Side-chain replacements in an antibody Fv against an RsbU N-terminal domain protein

The target is a phosphoserine phosphatase RsbU N-terminal domain-containing protein from Actinomycetes: MTGLDDLTRDYRAAFLRYLPRREEAPLHHGYEIGRTAFIDGLSMLELARVHHEVFLEVLRDVSSEDLPKVATAASEFFLEVLATYDMAQRGFHERA

The starting Fv is: VH: QVQLQQSGPRLVRPSQTLSLTCAISGDSVSSTSARWSWIRQSPSRGLEWLGRTGYNNEWENDYAVSVKSRITVNPDTSRNQFTLQLNSVTPEDTALYYCAREYIEKEYQPTYIDYWGQGTLVTVSS VL: QSALTQPASVSGSPGQSITISCTGTSSNVRYMDFVSWYQQHPDKAPKVLLYEVTNRPSGVSSRFSGSKSGNTASLTISGLQAEDQADYHCSSPAGVYTSVFGGGTKLTVL

Modelled complex:
């Protein structure tokens, strides 16, 4: 089993836990997933592909009525996942 | 101790509205650690989750697709209870109805039903 | 048709182990990590046995355990006892905001 398959599984679980209630604990788990991925050297593009795959799976069964709420929650979660990559990018530009 | 006590009529005529009440003791209907749901059971369909109400900065309601056009679940904070209204009933709505608490574990946010009401058998017939 | 499929009945003898399956449709596979199991004796409300596949709430016997492989969650009852004769229901999310139950399994203790 590849590390990317494990990441996708972990991402999916945290994502699905966050979407319905948008609570702080699942959001923090999203942050930890992103932080761990960054430390392990995963590219931002590979992480974004994981997000897109999981989000598209969920969207297949989301009604048009629920779509705005689900999309908003999904965006919040993804931004939290990317937090470490964003901090690292800002640090690089400050040194440049 | 959380207890859920149901009340409401046991016979409803077709096309009318089925209304049931669930009184809560040992918890608050506005608790952010819980959601309050209605579930029914019949021999032909087994257990069927119908919908829920819950408070998270505002009241939120979720309904099963099969009944979404006919169902309303309302909290009543002053009486610490919540209600089910199911409009335009048919004999297929005959079932044993339960109210229930969906517990939200704060750290990891799993949701499962930890308390059920005693059940109310509702018959829909002429 | 429910998104979760259970066998209609299973049976076992006292002291044995039995397993009850709960299989999700392809569209529900993503929610199978959130399966809960409920025990229901005749004329009583269901009682939770497991949540999130493997977790036992306080007060539930360790004879009840859970697992998942692919889109199938399983409840295992070890050391089968006469009082285990009951209906067993699995449940999971059916969408972001909705839930569903399987059709139920009647366990007969021989």
């Amino acid at each position: 089993m590849t590390g990317l398959d494990d990441l996708t599984r972990d991402y999916r679980a945290a994502f699905l836990r966050y979407l319905p209630r948008r609570e702080e604990a699942p959001l923090h788990h999203g942050y930890e997933i992103g932080r761990t991925a960054f430390i392990d050297g995963l590219s931002m593009l590979e992480l974004a592909r994981v997000h897109h795959e999981v989000f598209l799976e969920v969207l297949r069964d989301v009604s048009s009525e629920d779509l705005p709420k689900v999309a908003t929650a999904a965006s919040e979660f993804f931004l939290e996942v990317l937090a470490t990559y964003d901090m690292a990018q800002r640090g690089f530009h400050e040194r440049a | 101790q959380v207890q859920l006590q149901q009340s409401g009529p046991r016979l409803v005529r077709p096309s009318q509205t089925l209304s049931l009440t669930c009184a809560i003791s040992g918890d608050s209907v506005s608790s952010t650690s819980a959601r309050w749901s209605w579930i029914r059971q019949s021999p032909s369909r087994g257990l069927e989750w119908l919908g829920r109400t819950g408070y998270n900065n505002e009241w939120e309601n979720d309904y099963a697709v099969s009944v979404k056009s006919r169902i309303t679940v309302n909290p009543d904070t002053s009486r610490n209870q919540f209600t089910l209204q199911l409009n335009s009933v048919t004999p297929e709505d005959t079932a044993l109805y339960y109210c229930a608490r969906e517990y939200i574990e704060k750290e990891y946010q799993p949701t499962y039903i930890d308390y059920w009401g005693q059940g109310t058998l509702v018959t829909v017939s002429s | 048709q429910s998104a979760l499929t259970q066998p209609a009945s299973v049976s076992g003898s006292p002291g044995q182990s039995i397993t009850i399956s709960c299989t999700g449709t392809s569209s529900n596979v993503r929610y199978m990590d959130f399966v809960s199991w409920y025990q229901q004796h005749p004329d009583k409300a269901p009682k939770v046995l497991l949540y999130e596949v493997t977790n036992r709430p306080s007060g539930v016997s360790s004879r009840f355990s859970g697992s998942k492989s692919g889109n199938t969650a399983s409840l295992t009852i070890s050391g089968l006892q006469a009082e285990d004769q009951a209906d067993y229901h699995c449940s999971s999310p059916a969408g972001v905001y909705t839930s569903v139950f399987g059709g139920g399994t009647k366990l007969t203790v021989l």

The site spans target helices and the loop carrying Pro20, Arg21 and Glu23. Nonpolar Leu16, Leu19, Pro20, Val58 and Val70 lie among charged residues such as Arg17, Glu57, Asp61, Asp66 and Lys69.

HC and LC mark the binder's heavy and light chains, each numbered sequentially, and the parent is the best design so far. All structures and binding effects are computed, not measured, so they may be mistaken.

Trial 1 is HC p.Tyr108Leu + LC p.Tyr97Trp. HC Tyr108, in CDR-H3, hydrogen-bonds through its backbone to target Arg17, while LC Tyr97, in CDR-L3, rests against target Pro20, Asp66, Lys69 and Val70. The pair is predicted to be strongly affinity-reducing. No reliable pose emerges. Tryptophan may be too bulky, but neither replacement is isolated.

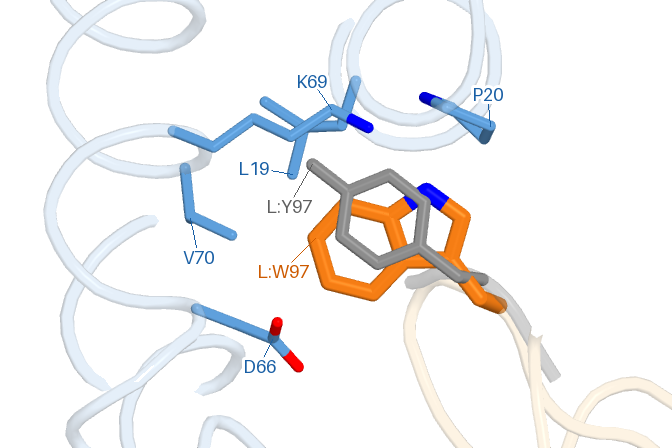
LC p.Tyr97Trp, old side chain gray and new orange, with target Leu19, Pro20, Asp66, Lys69 and Val70 in blue. Here and below, any dashes link polar atoms that lie close in one sampled model; a bond that most other predictions lack is treated as absent in the text.

Trial 2 is HC p.Arg35His + LC p.Tyr97Arg, changing that same LC tyrosine and a CDR-H1 arginine close to the like-charged target Arg21. This is computed to be very unfavorable for binding. The complex is too uncertain to interpret, though a positive charge might sit poorly beside target Lys69.

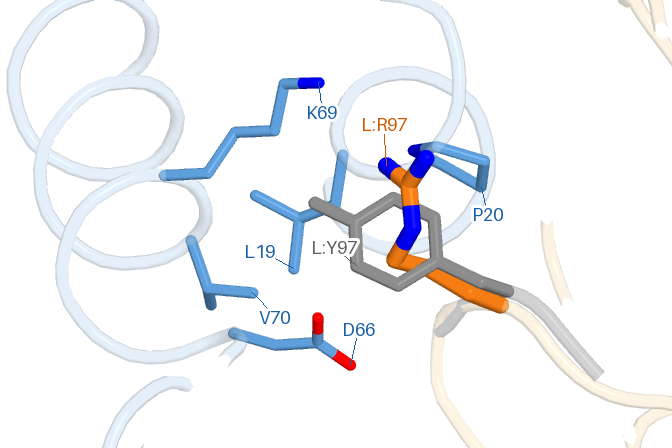
LC p.Tyr97Arg with target Pro20, Asp66, Lys69 and Val70.

Trial 3, LC p.Tyr31Met, replaces a CDR-L1 ring lying on target Leu16. It is predicted to leave a much poorer binder than the parent. The Fv cannot be placed with confidence, suggesting that flexible methionine does not substitute for the flat, rigid tyrosine ring.

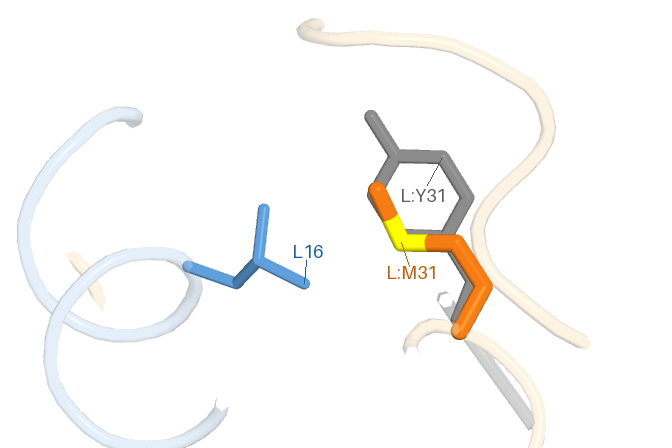
LC p.Tyr31Met laid onto the parent's pose, with target Leu16.

Trial 4 is HC p.Tyr108Phe + LC p.Tyr97His, at the tyrosines meeting target Arg17 and the target's Pro20/Val70 patch, respectively. Predicted binding worsens greatly. Again there is no dependable pose, so keeping both positions aromatic is apparently not enough.

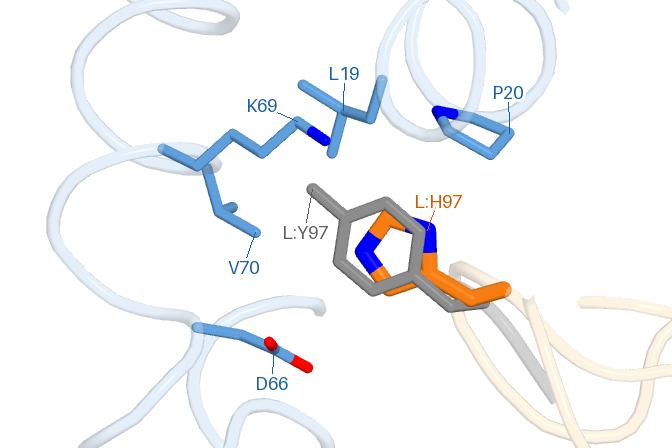
LC p.Tyr97His with target Pro20, Asp66, Lys69 and Val70.

Trial 5 is LC p.Ser27Asn + LC p.Phe34Gln, both in CDR-L1. The serine grazes target Asp61, and the phenylalanine lies against target Leu16 and Arg17. Modelled binding is essentially unaltered, and the parent stays. Asparagine also just brushes Asp61, glutamine keeps only Arg17, and HC Arg35 gains contact with target Arg21. This ring's contact with Leu16 seems dispensable.

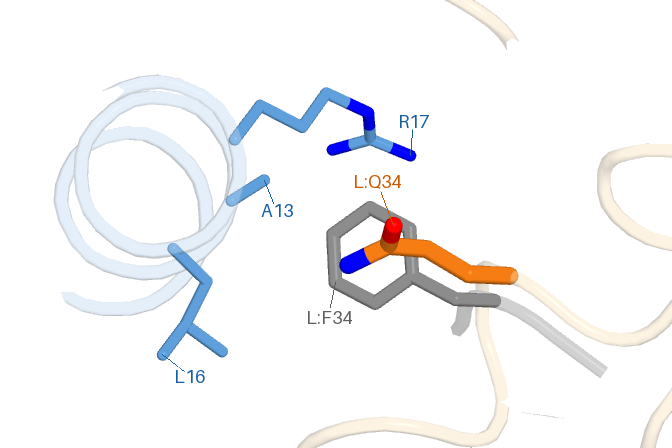
LC p.Phe34Gln with target Ala13, Leu16 and Arg17.

Trial 6 is HC p.Pro110Asp + LC p.Tyr97Phe. The CDR-H3 proline has no consistent target contact, while the tyrosine covers the target's Pro20/Val70 patch. The pair is predicted to be affinity-enhancing and becomes the parent. HC Asp110 forms a salt bridge with target Arg17, and LC Phe97 keeps the tyrosine's contacts. The charge pair or the less polar ring could help, but their shares cannot be separated.

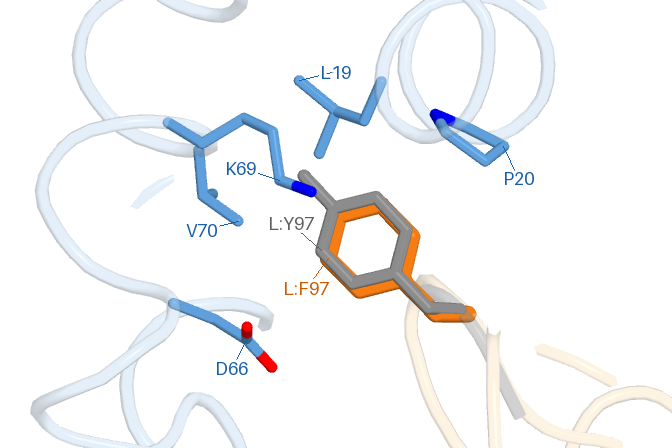
LC p.Tyr97Phe with target Pro20, Asp66, Lys69 and Val70.

Trial 7, HC p.Gln109Phe, changes a CDR-H3 residue touching target Glu23 and Pro26. It is computed to be unfavorable for binding. The ring keeps both contacts and adds target Ala25, so lost packing is no explanation. Polar glutamine may simply be a better neighbor for the Glu23 carboxylate.

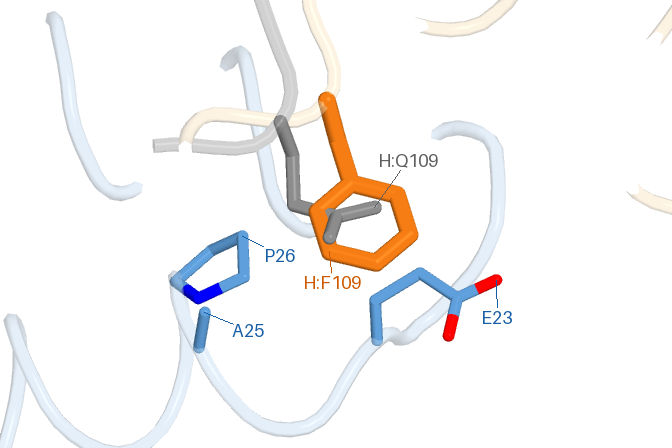
HC p.Gln109Phe with target Glu23, Ala25 and Pro26.

Trial 8 is LC p.Arg30Tyr + LC p.Phe97Val. The CDR-L1 arginine touches target Leu16 and Glu57, hydrogen-bonds to the Glu57 backbone and pairs with Asp61, close to the positive Arg60. The phenylalanine covers the target's Pro20/Val70 patch. The prediction is a far poorer binder. Without a trustworthy pose the cause is unclear, though valine may be too small to replace the ring.

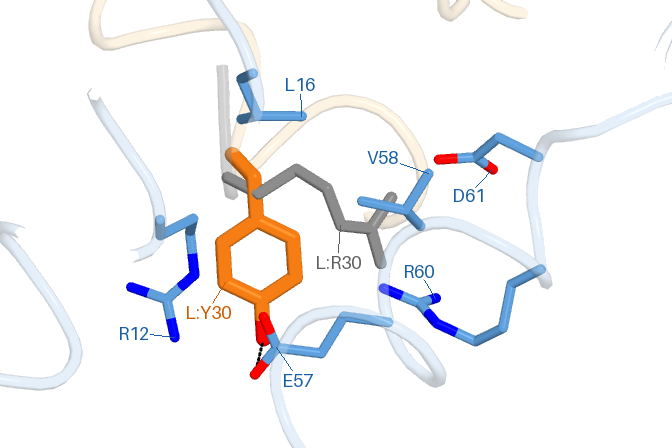
LC p.Arg30Tyr with target Leu16, Glu57, Arg60 and Asp61.

Trial 9, LC p.Phe97Ile, changes only the ring against target Pro20, Asp66, Lys69 and Val70. Predicted binding worsens sharply. Isoleucine touches the same residues, but LC Val96 loses target Pro20. New salt bridges, from HC Arg35 to target Glu23 and HC Asp62 to target Lys69, do not compensate, nor does HC Lys68 packing against target Glu65. A branched chain probably fits this surface less well than a flat ring.

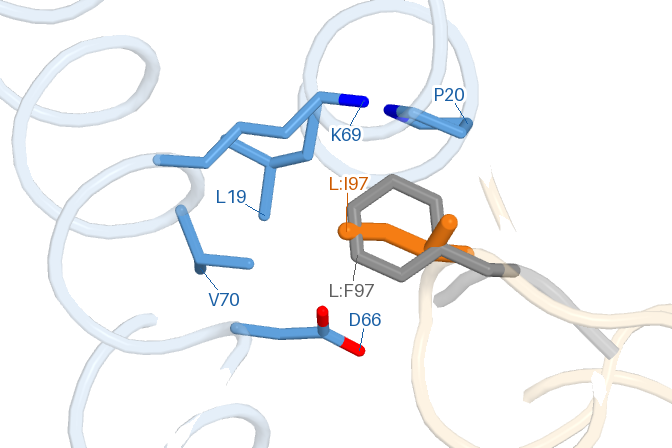
LC p.Phe97Ile with target Pro20, Asp66, Lys69 and Val70.

Trial 10, LC p.Arg30Ile, replaces the arginine that bonds to target Glu57 and Asp61 near Arg60. Modelled binding is enhanced, and this becomes the parent. Isoleucine gives up those polar bonds and nestles against target Arg12, Leu16, Glu57 and Val58. Nonpolar packing and relief from repulsion by Arg60 plausibly outweigh the lost salt bridge.

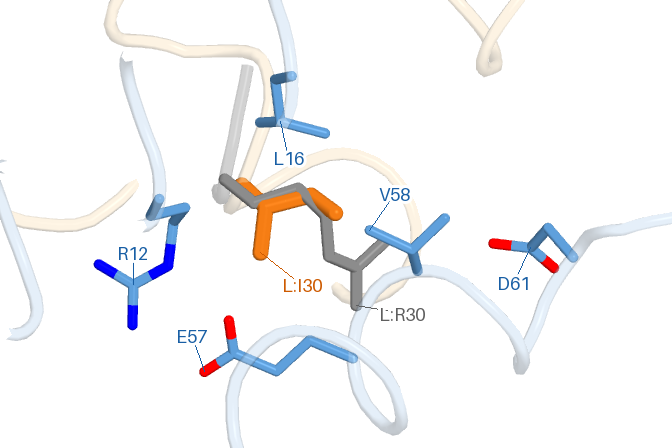
LC p.Arg30Ile with target Arg12, Leu16, Glu57, Val58 and Asp61.

Trial 11 is HC p.Glu60Ser + LC p.Ser27Lys. The CDR-H2 glutamate skims target Pro20, as the serine does target Asp61. The pair is predicted to be roughly affinity-neutral and is not kept. HC Ser60 has no lasting contact, while LC Lys27 leans on target Asp61 without a salt bridge. Both positions look peripheral.

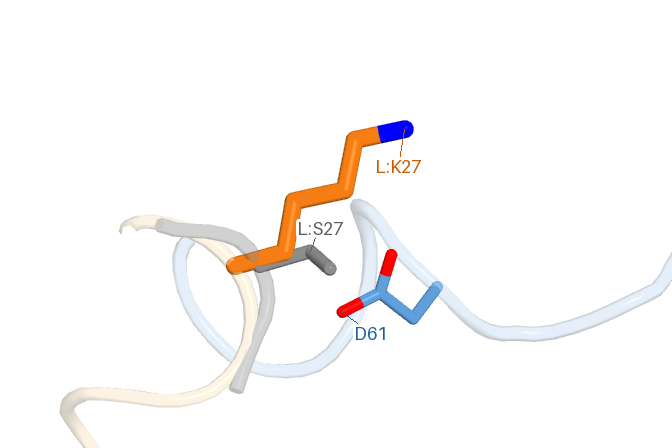
LC p.Ser27Lys with target Asp61.

Trial 12 is HC p.Tyr108Arg + LC p.Phe97Lys, at the backbone contact with target Arg17 and the ring on the target's Pro20/Val70 patch. This is computed to be highly unfavorable for binding. The backbone bond survives, but lysine packs only against target Pro20 and sits near target Lys69. Lost packing and repulsion are likely causes, although the HC replacement may contribute.

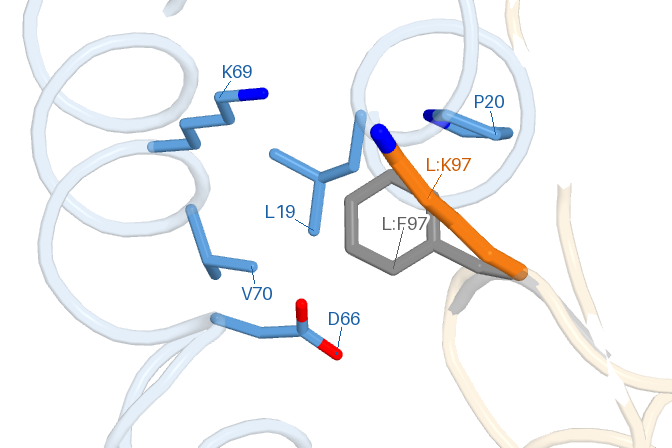
LC p.Phe97Lys with target Pro20, Asp66, Lys69 and Val70.

Trial 13, LC p.Phe97Ser, exchanges the ring on that patch for a small polar side chain. It is predicted to leave a much poorer binder. Serine hardly reaches target Pro20 and loses the other contacts, which suggests that the patch needs covering.

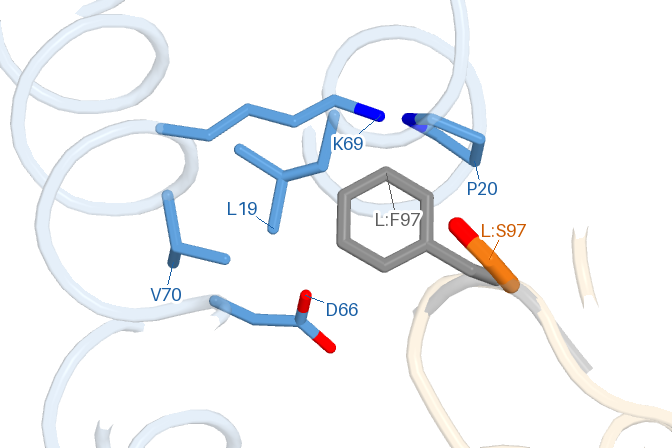
LC p.Phe97Ser with target Pro20, Asp66, Lys69 and Val70.

Trial 14 is HC p.Asp110Glu + LC p.Phe97Tyr, lengthening the acid paired with target Arg17 and restoring the original ring on the patch. Predicted binding holds about steady, and the parent stays. Glutamate finds no stable partner, while tyrosine keeps the ring's contacts. Neither the salt bridge nor the absence of the hydroxyl seems essential here, so contacts alone do not explain the gain in trial 6.

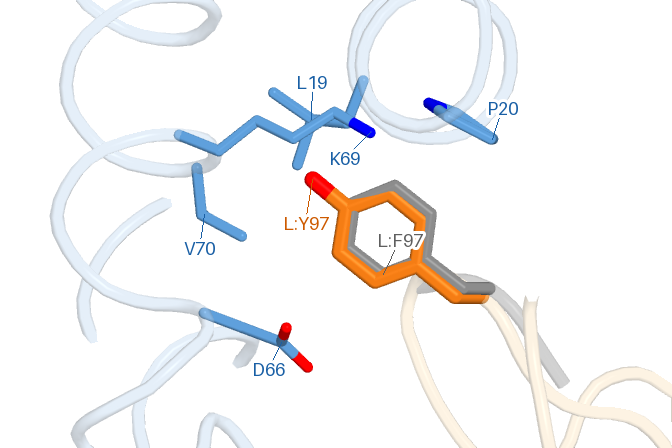
LC p.Phe97Tyr with target Pro20, Asp66, Lys69 and Val70.

Trial 15 is HC p.Arg35Asp + LC p.Phe34Leu. The arginine lies against target Arg21 despite their like charges, and the phenylalanine touches target Leu16 and Arg17. Modelled binding is reduced. Aspartate forms a salt bridge with target Arg21, but HC Thr32 loses its backbone hydrogen bond to that residue. Leucine keeps only target Leu16, which LC Ile30 no longer touches. These losses may outweigh the new charge pair, and either replacement could be responsible.

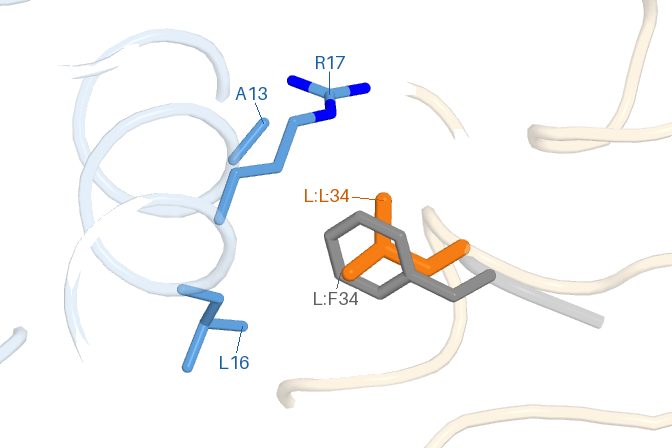
LC p.Phe34Leu with target Ala13, Leu16 and Arg17.

The best design is the parent from trial 10, carrying HC p.Pro110Asp + LC p.Arg30Ile + LC p.Tyr97Phe. Its interface is confidently modelled, and it is predicted to bind far better than the start.

Its sequence is: VH: QVQLQQSGPRLVRPSQTLSLTCAISGDSVSSTSARWSWIRQSPSRGLEWLGRTGYNNEWENDYAVSVKSRITVNPDTSRNQFTLQLNSVTPEDTALYYCAREYIEKEYQDTYIDYWGQGTLVTVSS VL: QSALTQPASVSGSPGQSITISCTGTSSNVIYMDFVSWYQQHPDKAPKVLLYEVTNRPSGVSSRFSGSKSGNTASLTISGLQAEDQADYHCSSPAGVFTSVFGGGTKLTVL

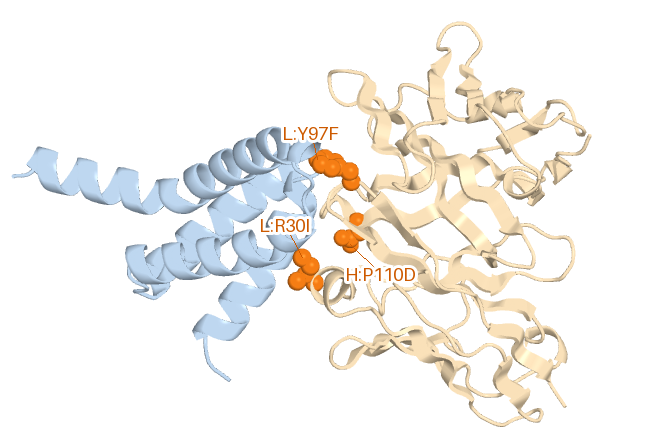
The final complex, target pale blue and binder pale orange, with side chains that differ from the start as orange spheres.

For this target, the predictions favor a largely nonpolar LC contact surface: phenylalanine or tyrosine at LC 97, beside LC Val96, over target Pro20 and Val70; isoleucine at LC 30 against target Leu16 and Val58; and tyrosine at LC 31. The other contacts are more polar. Target Arg17 meets LC Glu52, LC Phe34, the HC Tyr108 backbone and HC Asp110, whose own contribution is uncertain. Target Arg21 is held by HC Thr32, Arg35, Asn56 and Ile104, and target Glu65 pairs with framework HC Lys68.

The predictions argue against small, branched or positive side chains at LC 97, with tryptophan and histidine also suspect, though tried only in pairs. They likewise disfavor methionine at LC 31 and phenylalanine in place of HC Gln109. An added salt bridge is no guarantee of better predicted binding when neighboring contacts are lost.